# Fitting an antibody to a YgiT-type zinc finger protein

The surface our antibody covers is a set of strands and neighbouring loops, where charged side chains lie close to hydrophobic ones. It belongs to a YgiT-type zinc finger protein from Candidatus Lokiarchaeota archaeon. The structures, and whether each change helps or hurts binding, are computed predictions that no measurement has confirmed.

Here is the target: MRELFVSCPTCGIKKPIMIPKEVFTKKECGSIKIHVPSGIVCSDHQFVVFIDQSGLVRGYEKIDLIMATPPQKENKKY

And here is our starting antibody Fv: VH: QVQLQQSGAELVRPGTSVKMSCKAAGYTFTSYSIGWIKQRPGHGLEWIGDILPGNGLINYNEKFKVKATLTADTSSVTAYMQLSSLTSEDSAIYYCTREIALFFLYWGQGTLVTVSA VL: DIVMTQSPSSLAMSVGQKVTLSCKSSQSLYSIFIGINYLAWYQQKPGQSPKMLVYFASTRASGVPDRFIGSGSGTDFTLTISSVQAEDLADYFCQQSSLLPYTFGAGTKLELK

Computed backbone of the complex, before any changes:
Amino acid sequence: MRELFVSCPTCGIKKPIMIPKEVFTKKECGSIKIHVPSGIVCSDHQFVVFIDQSGLVRGYEKIDLIMATPPQKENKKY
Amino acid sequence: QVQLQQSGAELVRPGTSVKMSCKAAGYTFTSYSIGWIKQRPGHGLEWIGDILPGNGLINYNEKFKVKATLTADTSSVTAYMQLSSLTSEDSAIYYCTREIALFFLYWGQGTLVTVSA
Amino acid sequence: DIVMTQSPSSLAMSVGQKVTLSCKSSQSLYSIFIGINYLAWYQQKPGQSPKMLVYFASTRASGVPDRFIGSGSGTDFTLTISSVQAEDLADYFCQQSSLLPYTFGAGTKLELK
């Protein structure tokens, strides 16, 4: 597991999240997309974070509230 | 209201290039990726790649990395895809889509490209 | 790349019948970390852009009729149409977003008898 500091692109709340090291493939895609459901960083918003193979955050996508609340609201299973 | 308006059909010769556009409206252009999807008649759908406007973050399907070039212009709120060295295998409908949660909810109407000798 | 296999390739049905479409992936689409299956279903009618019916394997998109039911987890997914209507004649595609590149199944063509 590796710690990643992220910021909600909608409300600005910042929290660390833990991601599996297996997402870092070293040979594939130029960036890695991590879906962050509601309740992980902030209560209301989900988003996508872009990271490079070195683990540096490169950007964010918003997810409209039109998409249903993610099935998981608990943070216990990073 | 989210809208994606694509440029019109193209009839082009083999070996040339074509550049198509996808004009976005109704949302914050820099907050969502624009993806591109190829559909050949009688074939399935193939994801070409996507671009996050403003940041210039681009992901290509390796199959299309030499064929396709994705760009975006934030001032005109328009994404572009250029296809190079066209062959008959490039004859297809090409969709732009606004990606959300790693899926494709909003689609343009498609741009038909016909490569004919 | 994750290979998505749909079956059957085509199917002819009468209005009112129950239809079950299969989609199988070469790798699990379930994130144990997030608890979500990264699988969507799309409908495409002739001359139209695809329309998303289901995302996260089982969540119906807004405005999609209740007769469309997504289910399954891991590598085996189904789209069920509980009572087919004439307007349901279309091609149906599944798509995974667990791993780049995103990939689609080859589709199932649903025809009316």
């Amino acid at each position: 597991m590796r710690e990643l500091f992220v910021s909600c692109p909608t409300c600005g709340i910042k929290k660390p999240i833990m991601i599996p090291k297996e997402v870092f493939t070293k040979k594939e895609c130029g960036s890695i997309k991590i879906h962050v459901p509601s309740g992980i960083v902030c209560s209301d918003h989900q988003f996508v974070v872009f990271i490079d193979q070195s683990g540096l955050v490169r950007g964010y996508e918003k997810i409209d509230l039109i998409m249903a609340t993610p099935p998981q609201k608990e943070n216990k299973k990073y | 209201q989210v809208q994606l308006q694509q440029s019109g059909a193209e009839l082009v010769r083999p070996g040339t290039s074509v550049k198509m556009s996808c004009k976005a409206a109704g949302y914050t252009f820099t907050s969502y990726s624009i993806g591109w999807i190829k559909q050949r008649p009688g074939h399935g759908l193939e994801w070409i790649g996507d671009i996050l406007p403003g940041n210039g973050l681009i992901n290509y399907n390796e199959k299309f990395k030499v064929k396709a070039t994705l760009t975006a212009d934030t001032s005109s709120v328009t994404a572009y895809m250029q296809l190079s060295s066209l062959t008959s295998e490039d004859s297809a409908i090409y969709y732009c889509t606004r990606e959300i949660a790693l899926f494709f909810l909003y689609w343009g109407q498609g741009t038909l490209v016909t490569v004919s000798a | 790349d994750i290979v998505m296999t749909q079956s059957p390739s085509s199917l002819a049905m009468s209005v009112g019948q129950k239809v079950t479409l299969s989609c199988k992936s070469s790798q699990s689409l379930y994130s144990i970390f997030i608890g979500i299956n990264y699988l969507a279903w799309y409908q495409q009618k002739p001359g139209q852009s695809p329309k998303m019916l289901v995302y996260f394997a089982s969540t119906r998109a807004s405005g999609v009729p209740d007769r469309f039911i997504g289910s399954g987890s891991g590598t085996d997914f189904t789209l069920t149409i509980s009572s087919v209507q004439a307007e349901d004649l279309a091609d149906y595609f599944c798509q995974q977003s667990s791993l780049l590149p995103y990939t689609f199944g080859a589709g199932t063509k649903l025809e009316l008898k």

Numbering runs sequentially along each chain. Every design is made from, and compared with, the best so far, which we call the incumbent.

## Heavy-chain Ser33→Ile, Arg98→Lys and Glu99→Asp

We begin with three polar residues. Heavy-chain Ser33 hydrogen-bonds to target Glu61, while Arg98 and Glu99 form salt bridges with target Asp64 and Lys33, respectively.

The design is expected to be a much weaker binder, and no reliable complex emerges. Lysine and aspartate preserve charge but alter reach, and isoleucine removes a hydroxyl; any of these could be responsible.

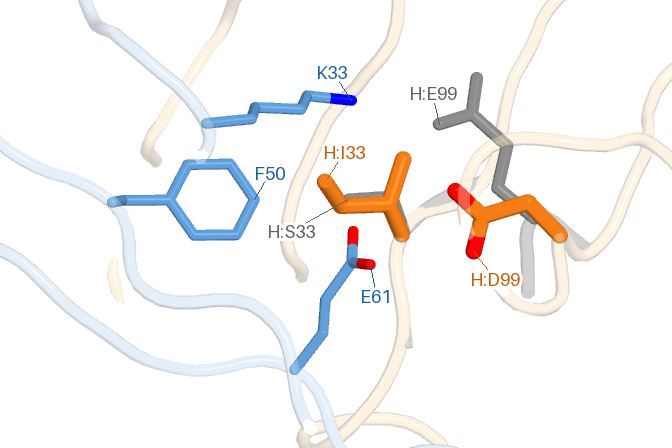
Heavy-chain Ser33→Ile and Glu99→Asp are laid onto the earlier pose, with old side chains gray, new ones orange, and target Lys33, Phe50 and Glu61 blue. Only one of the repeated predictions is pictured each time, with dashes for its possible hydrogen bonds; the text follows the consensus of the predictions, so the two can differ.

## Heavy-chain Ala101→Ile

In CDR-H3, Ala101 rests against target Ile63. With isoleucine there, the design underperforms in silico.

The new residue also reaches target His35, Gln46, Glu61 and Met67, but heavy-chain Ser31 and Ser33 lose backbone hydrogen bonds to the target. The added bulk may unseat CDR-H1.

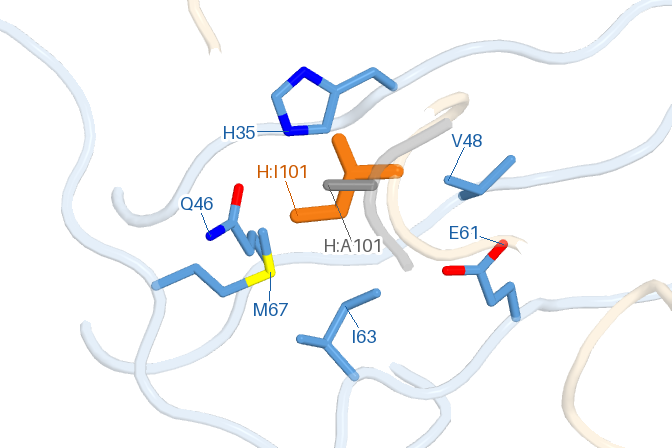
Heavy-chain Ala101→Ile appears with target His35, Gln46, Ile63 and Met67.

## Heavy-chain Leu57→Asn and Asn59→Ser, light-chain Ile36→Ala

Heavy-chain Leu57 lies against target Phe50 and Arg58, and nearby Asn59 in CDR-H2 hydrogen-bonds to target Ser31. Light-chain Ile36 touches target Pro70. Replacing all three gives a design that underperforms badly in silico.

Asn57 makes hydrogen bonds but leaves Phe50, Ser59 hardly reaches the target, and Ala36 still meets Pro70. The CDR-H2 losses are plausible causes, though neither is isolated.

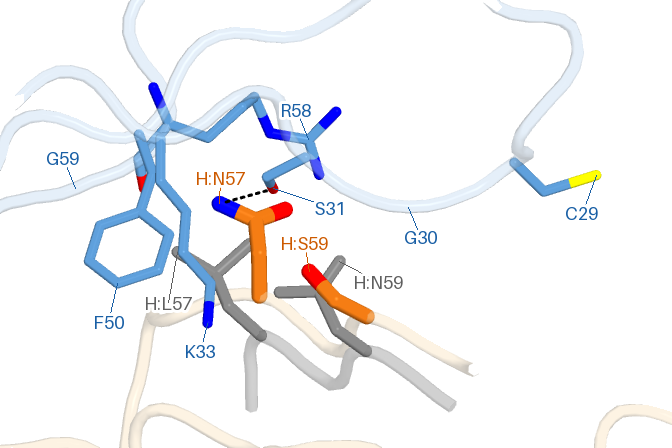
Heavy-chain Leu57→Asn and Asn59→Ser appear with target Ser31, Phe50 and Arg58.

## Heavy-chain Ser33→Asn

Now Ser33, the CDR-H1 partner of target Glu61, changes alone to asparagine. We expect a far weaker binder.

There is no trustworthy pose to inspect. Since asparagine can also donate hydrogen bonds, serine's small size and geometry probably matter.

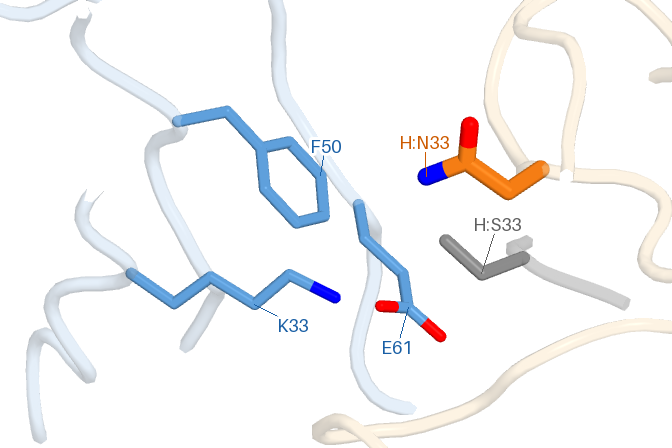
Heavy-chain Ser33→Asn is shown near target Lys33, Phe50 and Glu61.

## Light-chain Tyr102→Met

Tyr102, in CDR-L3, hydrogen-bonds to target Lys33. The methionine design is expected to be a weaker binder.

Met102 finds no lasting contact with the target. Its thioether is a poor hydrogen-bond acceptor, so the likely cost is a lost partner for that lysine.

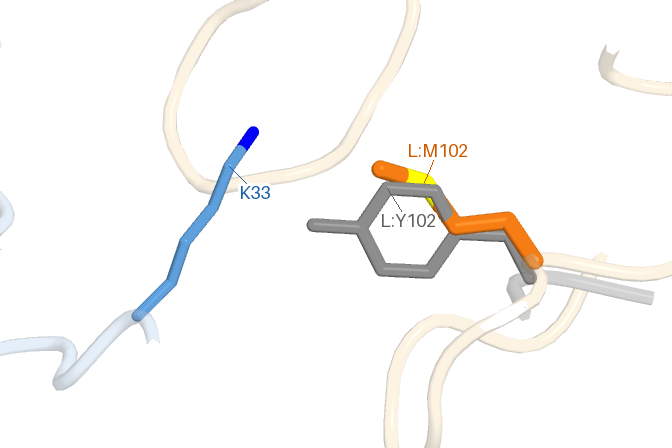
Light-chain Tyr102→Met is drawn with target Lys33.

## Heavy-chain Asn59→Ser and Ile100→Val, light-chain Ile36→Trp

Heavy-chain Asn59 bonds to target Ser31, heavy-chain Ile100 covers target Ile63, Asp64 and Met67, and light-chain Ile36 meets target Pro70. Shrinking the first two and enlarging the third, this design underperforms in silico.

Trp36 spreads across target His35, Pro37, Thr69, Pro70 and Gln72. However, Ser59 loses the hydrogen bonding and Val100 moves to target Leu65. Broader light-chain contact apparently cannot compensate, although we cannot separate the effects.

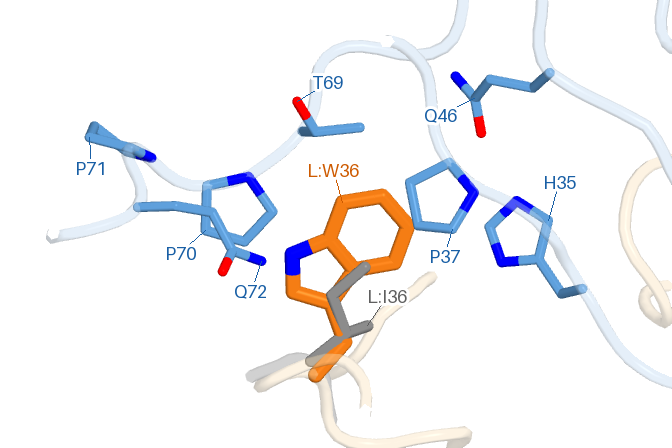
Light-chain Ile36→Trp appears with target His35, Pro37, Pro70 and Gln72.

## Heavy-chain Asp50→Arg

Asp50, in CDR-H2, forms a salt bridge with target Lys33. Put arginine there, and a much weaker binder is expected.

The complex cannot be modelled with confidence. A long, positive side chain probably both crowds and repels the lysine.

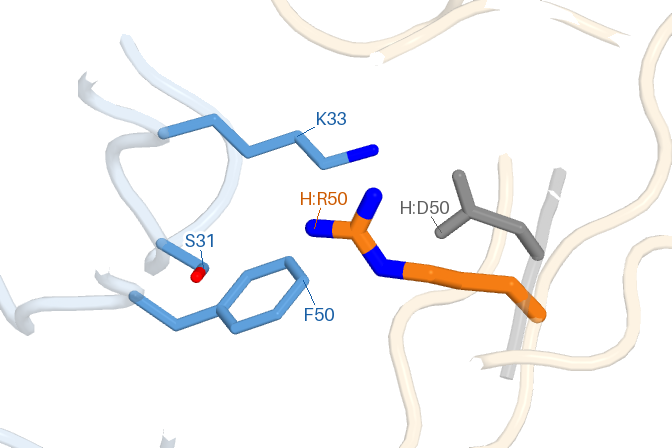
Heavy-chain Asp50→Arg is shown with target Ser31, Lys33 and Phe50.

## Heavy-chain Leu52→Gly, light-chain Ile32→Ala and Gly35→Ala

Heavy-chain Leu52 sits against target Phe50. Light-chain Ile32 has no stable target contact, and Gly35 just grazes target Gln72. Together, these mutations underperform by a wide margin in silico.

No dependable pose results. Uncovering Phe50 is a reasonable suspect, but exchanging glycines can also reshape either loop.

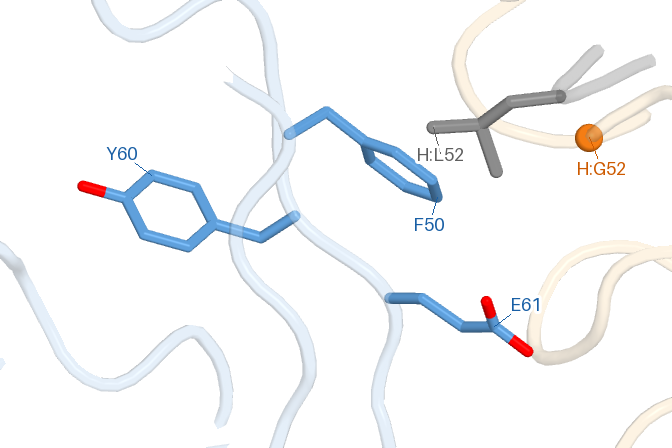
Heavy-chain Leu52→Gly appears with target Phe50, Tyr60 and Glu61.

## Heavy-chain Asp50→Asn, light-chain Ile36→Val and Tyr38→Arg

Heavy-chain Asp50 pairs with target Lys33. Light-chain Ile36 touches target Pro70, and light-chain Tyr38 both leans on and hydrogen-bonds to target His35. This combination is expected to be a far weaker binder.

Its placement is uncertain. Neutralizing the aspartate and removing the aromatic ring could each be costly.

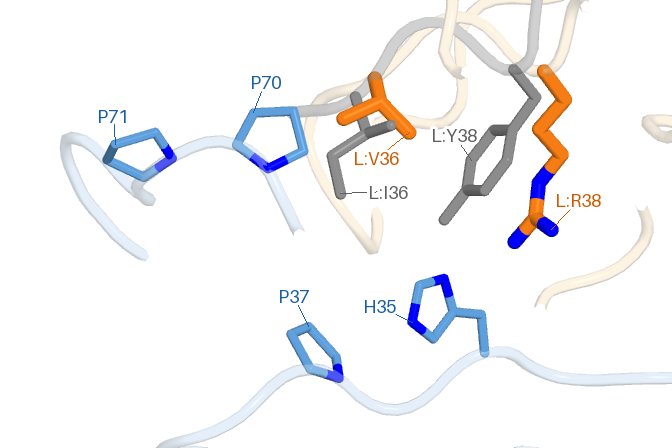
Light-chain Ile36→Val and Tyr38→Arg appear with target His35, Pro37 and Pro70.

## Heavy-chain Leu57→Lys

Here only Leu57 changes, beside target Phe50 and Arg58. In silico, lysine underperforms severely.

We get no convincing complex, but a positive charge seems ill suited to a spot between a phenyl ring and an arginine. A preference for hydrophobicity would also fit the earlier asparagine design.

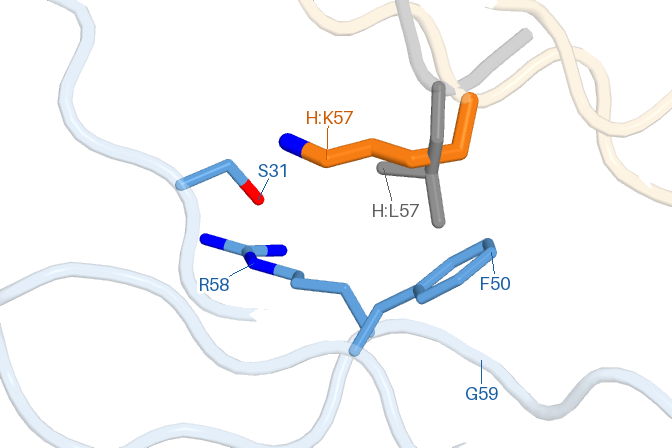
Heavy-chain Leu57→Lys is drawn with target Phe50 and Arg58.

## Heavy-chain Asn59→Tyr

Asn59 hydrogen-bonds to the backbone and side chain of target Ser31. With tyrosine, we expect a much weaker binder.

The pose is unresolved. The ring may be too large for this target loop, whereas serine, tried only in combinations, seems too short.

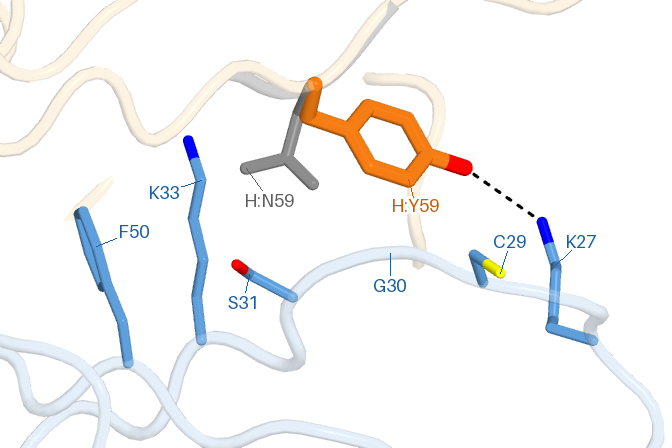
Heavy-chain Asn59→Tyr appears with target Gly30, Ser31 and Lys33.

## Heavy-chain Ser31→Ala and Arg98→Tyr, light-chain Phe33→Val

Heavy-chain Ser31 shares a backbone hydrogen bond with target Lys62, and heavy-chain Arg98 pairs with target Asp64. Light-chain Phe33 contacts target Met1, Pro20 and Tyr78. The resulting design underperforms in silico.

Ala31 only skims the target, Tyr98 makes no steady contact, and Val33 retains just Met1. Any of these losses could contribute.

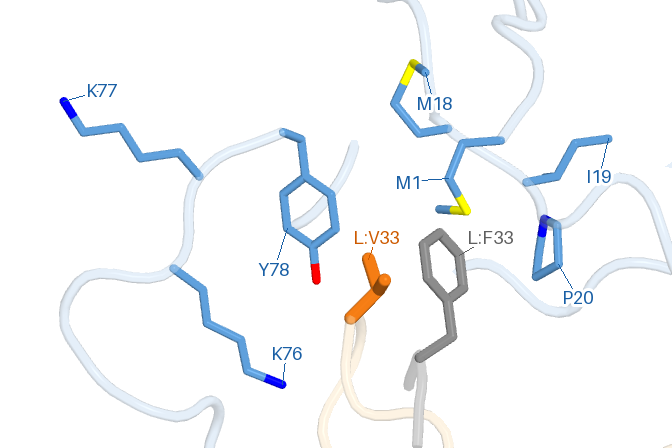
Light-chain Phe33→Val is shown with target Met1, Pro20 and Tyr78.

## Heavy-chain Leu52→Thr

Leu52, against target Phe50, now becomes threonine. This is expected to be a far weaker binder.

No pose is reliable. Threonine is shorter and more polar, so Phe50 probably needs a sizeable hydrophobic partner here, consistent with the glycine design.

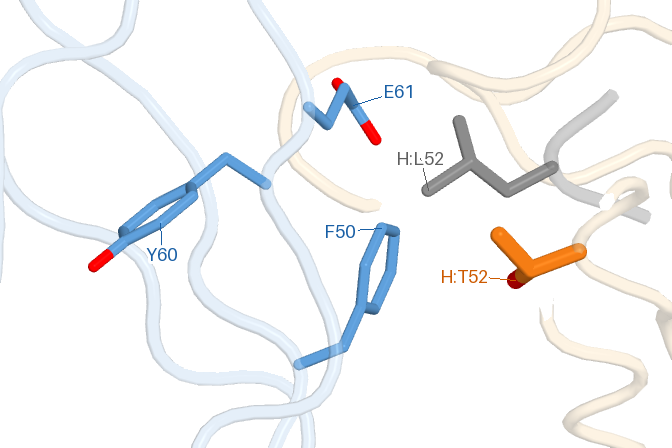
Heavy-chain Leu52→Thr appears with target Phe50, Tyr60 and Glu61.

## Heavy-chain Leu102→Glu

In CDR-H3, Leu102 lies on target Lys33 and Val48. Glutamate performs about equally in silico, so the starting design remains the incumbent.

Glu102 still lies against Lys33, without a salt bridge, and leaves Val48. General charge attraction may offset the lost hydrophobic contact.

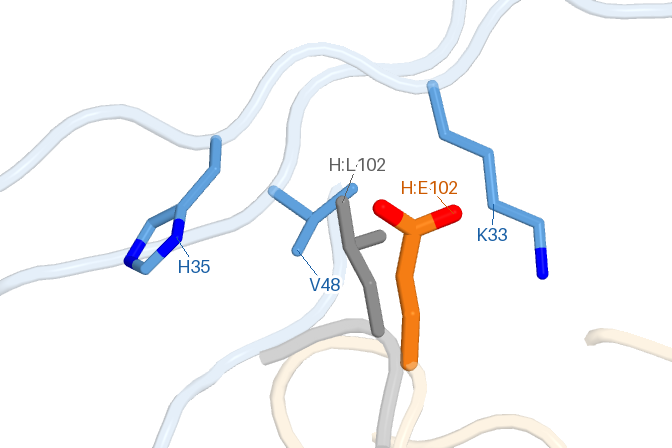
Heavy-chain Leu102→Glu is drawn with target Lys33, His35 and Val48.

## Heavy-chain Asn55→Tyr

Asn55, in CDR-H2, lightly brushes target Arg58, Gly59 and Tyr60. The tyrosine design outperforms in silico and becomes the incumbent.

Tyr55 settles against target Gly59 and Tyr60. Glycine leaves a strand's backbone accessible, so a flat ring plausibly covers surface that asparagine scarcely uses. Contacts also adjust elsewhere, with heavy-chain Ile100 trading target Asp64 for Leu65.

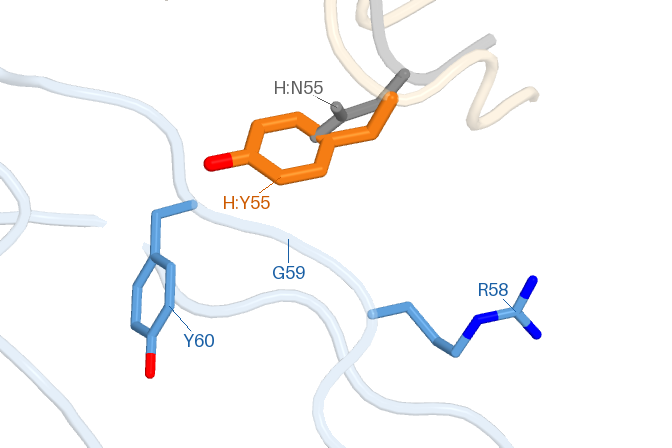
Heavy-chain Asn55→Tyr appears with target Arg58, Gly59 and Tyr60.

## Heavy-chain Leu105→Ala, light-chain Ile32→Asp and Ile34→Thr

In this incumbent, heavy-chain Leu105 grazes target Leu65, and light-chain Ile32 grazes target Lys76. Light-chain Ile34 contacts target Pro37 and Tyr78, with a backbone hydrogen bond to Gln72. The new design is expected to be a stronger binder, and all three mutations stay.

The pose shifts. Thr34 keeps Pro37, Asp32 has no steady partner, and Ala105 just brushes target Met67. These contacts do not explain the gain, and no single mutation can take credit.

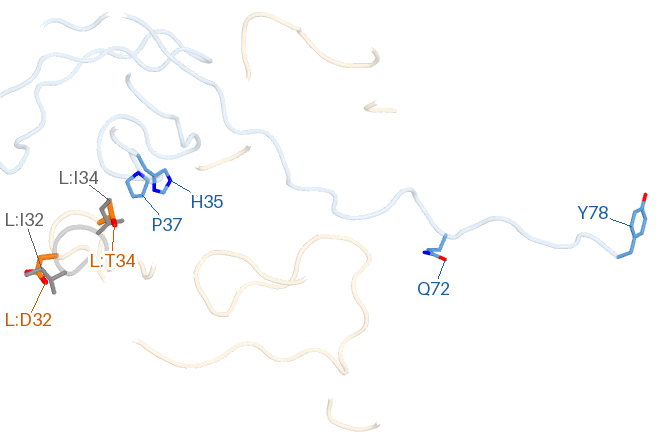
Light-chain Ile34→Thr and Ile32→Asp appear with target Pro37, Gln72 and Tyr78.

## Heavy-chain Asn55→Tyr and Leu105→Ala with light-chain Ile32→Asp and Ile34→Thr

Our best design carries these four mutations. Its interface is confidently predicted, and it is expected to be a much stronger binder than the start.

Its sequence is: VH: QVQLQQSGAELVRPGTSVKMSCKAAGYTFTSYSIGWIKQRPGHGLEWIGDILPGYGLINYNEKFKVKATLTADTSSVTAYMQLSSLTSEDSAIYYCTREIALFFAYWGQGTLVTVSA VL: DIVMTQSPSSLAMSVGQKVTLSCKSSQSLYSDFTGINYLAWYQQKPGQSPKMLVYFASTRASGVPDRFIGSGSGTDFTLTISSVQAEDLADYFCQQSSLLPYTFGAGTKLELK

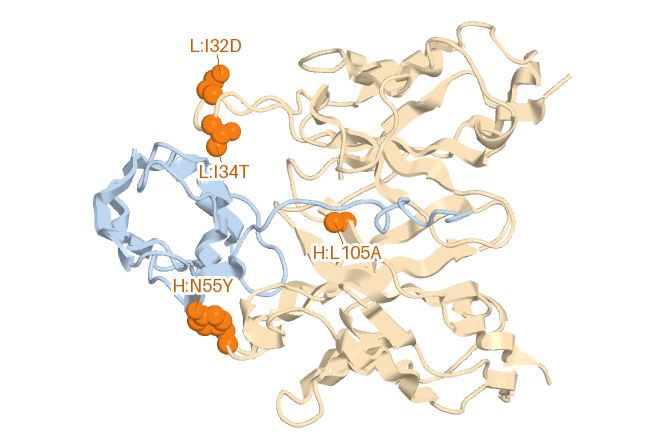
The final complex shows the target pale blue, the binder pale orange, and side chains changed from the start as orange spheres.

So what does this target want? The predictions favor a closely fitted polar network. Target Lys33 takes acidic heavy-chain Asp50 and Glu99, plus the hydroxyl of light-chain Tyr102. Target Glu61 takes small heavy-chain Ser33, and target Ser31 takes the amide of heavy-chain Asn59. Heavy-chain Arg98 on target Asp64 and light-chain Tyr38 on target His35 also persist, although, like Glu99, neither is tested alone.

Beside that network, the predictions favor hydrophobic heavy-chain Leu52 and Leu57 on target Phe50, an aromatic ring at heavy-chain position 55 over target Gly59, and small heavy-chain Ala101 against target Ile63. Heavy-chain position 102 tolerates glutamate, and the smaller or more polar peripheral residues are favored only as a group.

They argue against positive charge at heavy-chain positions 50 and 57, extra bulk at heavy-chain positions 33, 59 and 101, and stripping the hydrophobic cover from target Phe50.